# Substitutions in a minibinder against a GNAT family acetyltransferase

The target was an acetyltransferase (GNAT) family protein from Actinomycetes.

Target sequence: MTTFEVFDVYADDDATMQELRGLLARCSEATLRSRCHGGTPGAARLLLEALPSRADQLTVAAWTEQSMVGVASMLYDAGGIEIAVLVEDAWQRHGAGTALAARLAEEAARDGVLAVTASVGTTNTAGIGLLRKVFPALALAAPRGGLITAVCPVVTGAGR

Starting binder sequence: GWELIEFDLSKKQKEALEKHGVEVPEDNPARAIILINKDNPKQVIPVIEYEDKDGNIKLKFPGKTEEENKKYGDILMEMLKQN

In silico complex, binder last:
């Protein structure tokens, strides 16, 4: 079983930022489109590269011993928290996405957050499965505009 | 388990939400999404989903505490009964 270490991404860490650029370059167009819900691959890479510089977001990355293989973010917007996860194609379905989402769930719980949300394409069954695994109380609203809103209650550990 | 209840918000219902301090663009599509923990009914999570001026889907959590969540959940459930 492959184990992934998850660490915060800081925009002033040049070595880590180079690894992020490498990760984004290795992602297929389909992977980038699924994370950014459209747009060009170049635009998606620029957007994702800029996330660690934003004060209103937490950005975390998943590492093997050799490289950064995934990135996830947690954004405050309109009184809520939105999360998103990206894992490079070669490392998908190896547990990296779960490790990233679990770290965000821990942060949300530590901060007293009652629920997080995600926007997932209607055909992104892998993304929905990942969210359901990490957030067992996940509820899906009816699709609108090709997207499904997932509302994920954050379960505080004791008493489960 | 958690139960999800959802319904589209009418213009009048958006106006009523604004009177309770929840800003929702009146001319844009919006819906209420309410999660209720059937095993602990004090745990209610009301969410307002709406389109902004550019057509982007936005989410708003009107409550920040369990008490506020219950309050806004009750308001939304009453609106649903009147539909």
């Amino acid at each position: 079983m492959t184990t992934f270490e998850v660490f915060d991404v800081y925009a002033d860490d040049d070595a880590t930022m180079q690894e992020l650029r490498g990760l984004l370059a290795r992602c297929s167009e389909a992977t980038l489109r699924s994370r950014c819900h459209g747009g060009t691959p170049g635009a998606a890479r620029l957007l994702l590269e800029a996330l660690p510089s934003r004060a209103d977001q937490l950005t975390v990355a998943a590492w093997t011993e050799q490289s950064m293989v995934g990135v996830a973010s947690m954004l405050y917007d309109a009184g809520g928290i939105e999360i998103a996860v990206l894992v490079e194609d070669a490392w998908q379905r190896h547990g990296a996405g779960t490790a990233l989402a679990a770290r965000l769930a821990e942060e949300a719980a530590r901060d007293g957050v009652l629920a997080v949300t995600a926007s997932v394409g209607t055909t992104n069954t892998a993304g929905i499965g990942l969210l359901r695994k990490v957030f067992p109380a996940l509820a899906l609203a009816a699709p609108r505009g090709g997207l499904i809103t997932a509302v994920c209650p954050v379960v505080t550990g004791a008493g489960r | 388990g958690w139960e999800l209840i959802e319904f589209d918000l009418s213009k009048k219902q958006k106006e009523a939400l604004e009177k309770h301090g929840v800003e929702v663009p009146e001319d844009n599509p919006a819906r209420a999404i309410i999660l209720i923990n059937k095993d602990n009914p004090k745990q209610v999570i009301p969410v307002i989903e709406y389109e902004d001026k550019d057509g982007n889907i936005k989410l708003k959590f009107p409550g920040k505490t369990e008490e506020e969540n219950k309050k806004y959940g009750d308001i939304l459930m009453e609106m649903l009964k009147q539909n």

Every structure and effect reported here came from computational prediction, and none was measured.

## Design 1: E6D, L35Y, K60R

In the starting binder, the first incumbent, E6 lay against target A141 and hydrogen-bonded to the A142 backbone. Binder L35, on strand 2, covered target A139, V151 and P153, while K60 grazed target A78.

For this variant, predicted affinity fell, and the substitutions were dropped. It could not be placed reliably on the target. Tyrosine may have been too bulky for the nonpolar patch under L35.

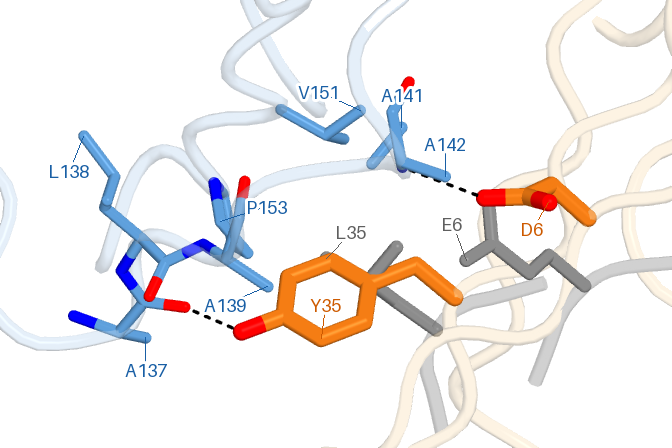
L35Y and E6D near target A139, A141, A142, V151 and P153, with old side chains gray, new ones orange and target residues blue. Dashes in these pictures mark polar contacts in a single prediction; only those that persist from model to model count as bonds in the text.

## Design 2: R31K, L59F

Binder R31, on strand 2, hydrogen-bonded to the target's A142 backbone and rested against R144 despite their like charges. L59, on strand 4, contacted target T117 and T149.

The pair lowered predicted affinity and was discarded. No dependable binding geometry emerged. Lysine may have substituted poorly for arginine's hydrogen-bonding group, or phenylalanine may have crowded the threonines.

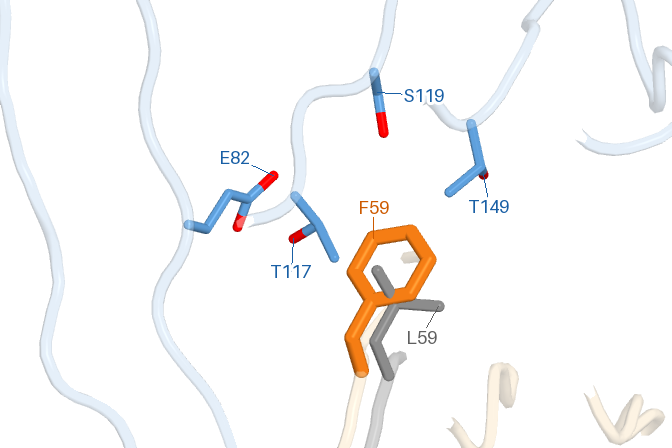
L59F with target E82, T117, S119 and T149.

## Design 3: P29G, K60Y, M77L

The binder's loop residue P29 brushed target R144, and K60 brushed target A78. M77, in helix 2, had no consistent target contact.

The effect on predicted binding was detrimental, and the incumbent stayed. The variant's placement was uncertain, and the faint original contacts did not explain the loss.

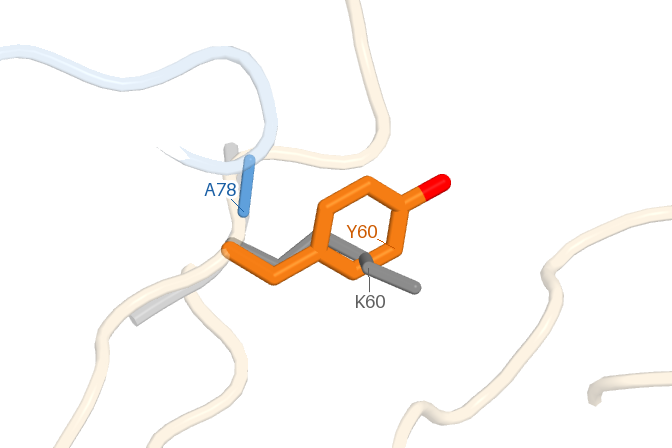
K60Y with target A78.

## Design 4: R31K, E49D

Both binder positions faced target R144. R31 lay alongside it, while E49, on strand 3, formed a salt bridge with it and a hydrogen bond to target T149.

Relative to the incumbent, modelled binding deteriorated, and neither substitution was kept. Without a trustworthy complex, the cause was conjectural: shortening both side chains may have disturbed the polar network around target R144.

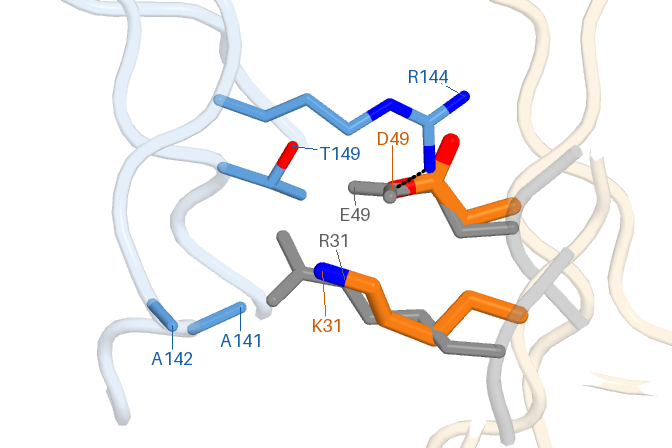
R31K and E49D with target A141, A142, R144 and T149.

## Design 5: A30I, F61Y

Binder A30 made only glancing contact with target R144. F61, in a binder loop, lay across target G79, G80, A115 and T117.

Following these substitutions, the complex showed impaired predicted binding, so the incumbent remained. The new contacts could not be established. Tyrosine's hydroxyl may have been awkward to bury, though A30I could also have been responsible.

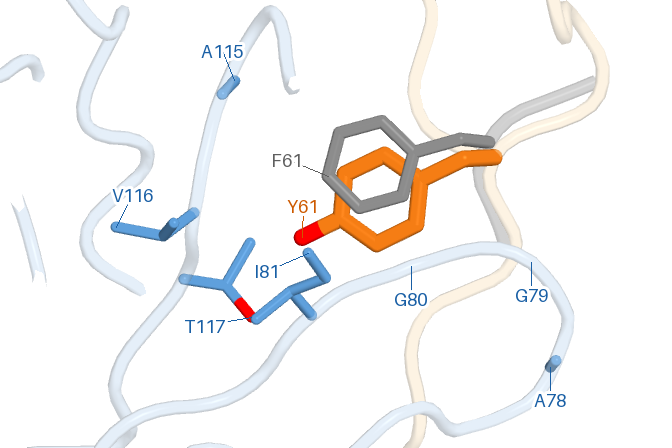
F61Y, laid onto the earlier design's pose, with target G79, G80, A115 and T117.

## Design 6: E6Q, K64R, E66Q

E6, on binder strand 1, touched target A141 and hydrogen-bonded to the A142 backbone. Loop residue K64 skimmed target G79, and E66, in helix 2, had no lasting target contact.

After these substitutions, predicted affinity was higher, and this design became the incumbent. Q6 kept both interactions and also nestled against target A142. R64 still skimmed target G79, Q66 grazed target L114, and the salt bridge from binder D8 to target R144 disappeared. A neutral amide may have been easier than a carboxylate to bury beside alanines, but its contribution was not isolated.

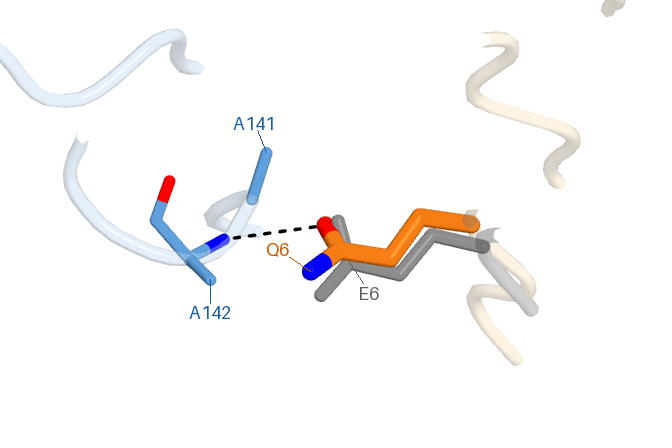
E6Q with target A141 and A142.

## Design 7: L4M, Y50R, F61Y

In the new incumbent, L4 on strand 1 lay along target A139, L140 and A141. Y50 brushed target R144, and F61 covered target G79, G80, A115 and T117.

For this variant, computed affinity fell, and it was set aside. M4 preserved leucine's contacts, R50 had no stable partner, and binder D8 regained its salt bridge. Y61 hydrogen-bonded to the target's T117 backbone but lost A115. Together with design 5, this suggested that a purely nonpolar ring suited the site better.

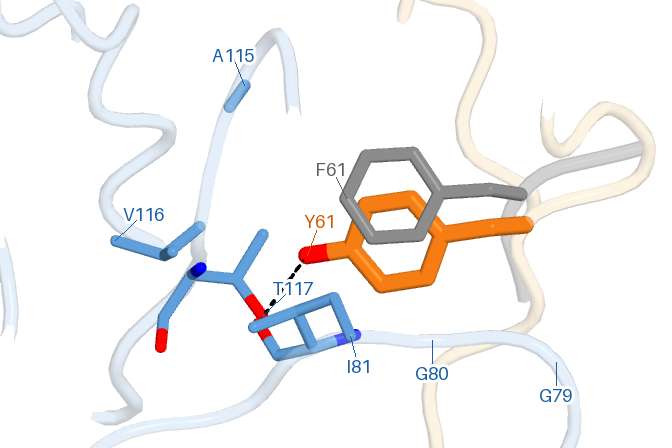
F61Y with target G79, G80, A115 and T117.

## Design 8: Q6E, K60F, R64K

Binder positions 6 and 64 reverted to their starting residues. Q6 had contacted target A141 and A142, R64 had grazed target G79, and K60 had lacked a persistent contact.

The combination sharply lowered predicted affinity and was rejected. No reliable arrangement was found. Restoring the charge at position 6 may have cost something, but K60F was an equally possible cause.

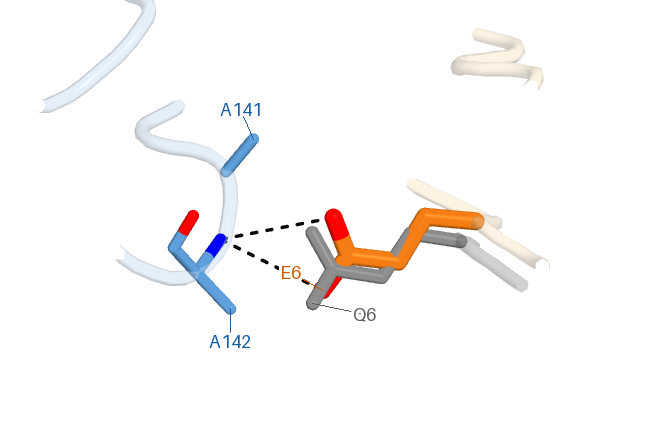
Q6E with target A141 and A142.

## Design 9: I33F, L35Y, N69G

On binder strand 2, I33 contacted target A141 and T149, and L35 contacted target A139, V151 and P153. N69, in helix 2, just reached target L114.

The effect on modelled binding was strongly detrimental, and design 6 stayed the incumbent. The variant had no well-defined position on the target. The aromatic rings may have overfilled the interface, and glycine may have loosened the helix.

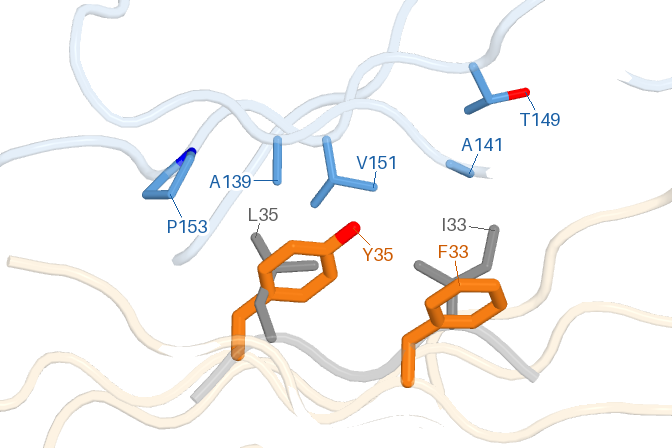
L35Y and I33F with target A139, A141, T149, V151 and P153.

## Design 10: L35F, K60L, Q66G

Binder L35 occupied the patch formed by target A139, V151 and P153. K60 had no regular partner, and Q66 lightly touched target L114.

Relative to the incumbent, predicted binding deteriorated greatly, and nothing was carried forward. The complex was too uncertain to assign contacts. Phenylalanine lacks tyrosine's hydroxyl, so if position 35 drove the loss, ring size or shape was the likelier problem.

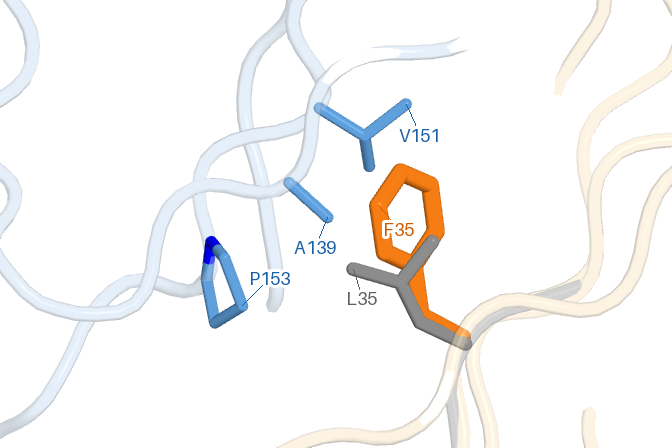
L35F, laid onto the earlier design's pose, with target A139, V151 and P153.

## Design 11: Q6K, L35A

Binder Q6 hydrogen-bonded to the target's A142 backbone beside A141, while L35 spanned target A139, V151 and P153.

Following this pair, the complex showed severely impaired predicted binding, and the incumbent was retained. The binding geometry was unresolved. Alanine was perhaps too small to cover the patch, and lysine may have brought an unwelcome charge beside the target's alanines.

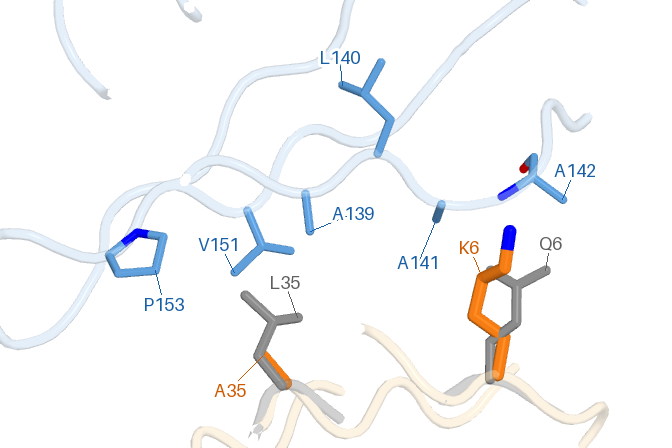
L35A and Q6K, laid onto the earlier design's pose, with target A139, A141, A142, V151 and P153.

## Design 12: L59V, L80K

L59, on binder strand 4, rested on target T117 and T149. L80, in helix 2, made no sustained contact with the target.

After these substitutions, predicted affinity was much higher, and this design became the incumbent. V59 contacted only target T117, and K80 stayed out of the interface. Binder K60 now lay against target G79, while F61 exchanged its packing against target G79 for I81. The smaller, β-branched valine favors strands and may have let the neighboring residues settle closer. An indirect contribution from L80K could not be excluded.

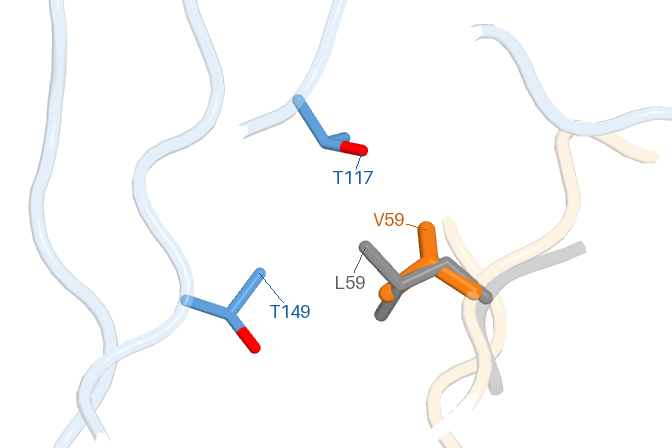
L59V with target T117 and T149.

## Design 13: L35N, E49D, Y50H

Binder L35 still covered target A139, V151 and P153. E49 paired with target R144 and T149, and Y50 grazed target A78.

For this variant, predicted affinity fell steeply, and it was dropped. N35 retained only target V151, whereas D49 kept the salt bridge and hydrogen bond, and H50 brushed target R144. Binder L4 gained target L140, R64 hydrogen-bonded to the target's A78 backbone, and F61 lost target I81. Reduced nonpolar coverage at position 35 seemed the most plausible cause.

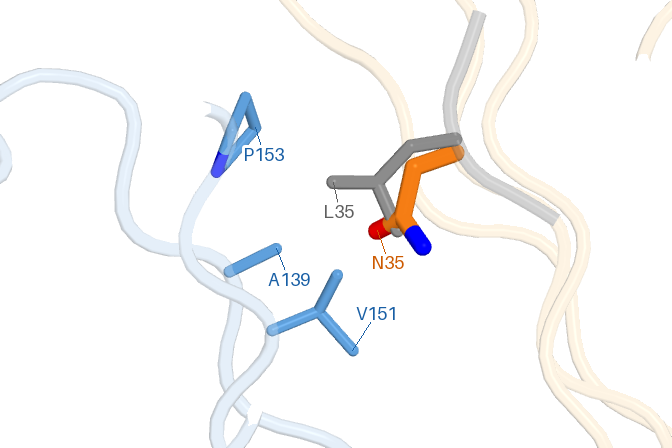
L35N with target A139, V151 and P153.

## Design 14: R31Q, E51W, N69W

Binder R31 hydrogen-bonded to the target's A142 backbone and lay against R144. E51 and N69 only skimmed target R144 and L114, respectively.

These substitutions lowered computed affinity and were not kept. Q31 stayed against target R144, removing the like-charge pairing but losing the hydrogen bond. W51 contacted target R144 and G145, and W69 contacted target L114 and A115. Binder Q6, V59 and Q66 also gained packing, while W2 lost target A137 and F61 lost target I81. The added contacts apparently did not repay those losses.

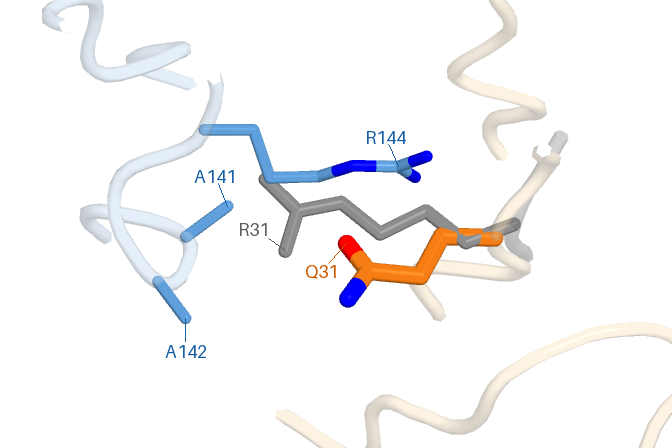
R31Q with target A141, A142 and R144.

## Design 15: Q6D, E23P, T65S

Binder Q6 hydrogen-bonded to the target's A142 backbone. In the binder's loops, E23 had no regular target contact and T65 grazed target L114.

The effect on predicted binding was unfavorable, and the incumbent stood. D6 kept the hydrogen bond, and P23 and S65 engaged the target no more than their predecessors. Binder L4 gained target L140 and A141, while F61 lost target I81. A charge at position 6 may again have been costly, although proline could also have strained its loop.

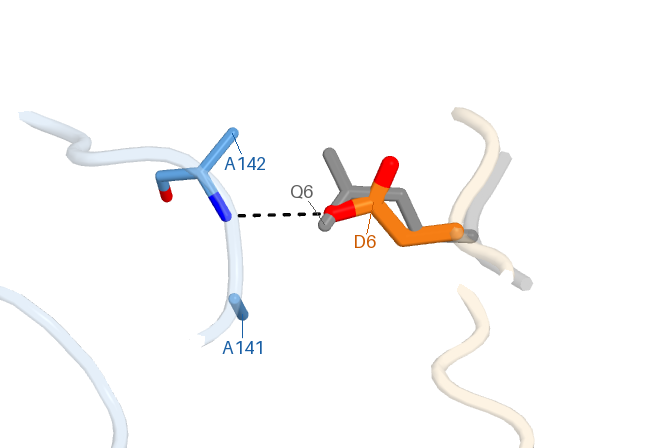
Q6D with target A141 and A142.

## Design 16: L4F, Q6T, E49M

Binder L4 touched target A139, and Q6 bonded to the target's A142 backbone. E49 held the salt bridge to target R144 and the hydrogen bond to T149.

After these substitutions, predicted affinity was far lower, and they were discarded. No credible placement emerged. Methionine cannot form a salt bridge, which offered a likely explanation, though the strand 1 changes may have shared the blame.

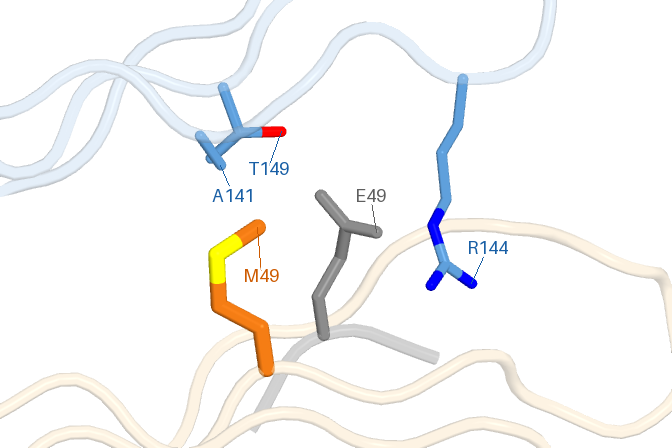
E49M with target A141, R144 and T149.

## The final binder and what the predictions favored

Design 12 was the best overall, with far better predicted binding than the start and a confidently modelled interface. It carried E6Q, L59V, K64R, E66Q and L80K.

Final binder sequence: GWELIQFDLSKKQKEALEKHGVEVPEDNPARAIILINKDNPKQVIPVIEYEDKDGNIKVKFPGRTQEENKKYGDILMEMKKQN

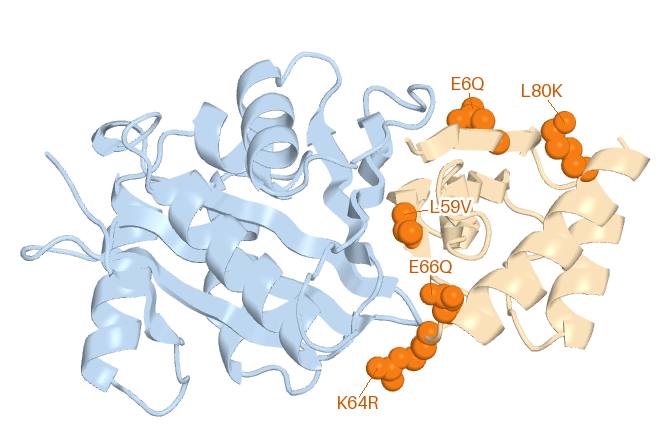
The whole final complex, with the target pale blue, the binder pale orange and side chains that differ from the start as orange spheres.

Substitutions always came in groups, so each positional preference remained an inference. The predictions favored binder strands laying moderately sized nonpolar side chains on the target: L4 on target A139, I33 on A141, I45 on A115, V47 on V151, and L35 across A139, V151 and P153. Binder W2 added cover over target A137 and P153. Compact valine suited position 59, beside target T117. Phenylalanine suited position 61, where it covered target G80, I81 and A115 through T117 and made a backbone-to-backbone hydrogen bond with G79.

Among the binder's polar residues, the predictions favored neutral Q6 and long R31, both hydrogen-bonded to the target's A142 backbone, and acidic E49 facing target R144 and T149. They disfavored designs with aromatic, tiny or polar residues at 35, charged residues or threonine at 6, lysine or glutamine at 31, aspartate or methionine at 49, phenylalanine at 33 or 59, or tyrosine at 61.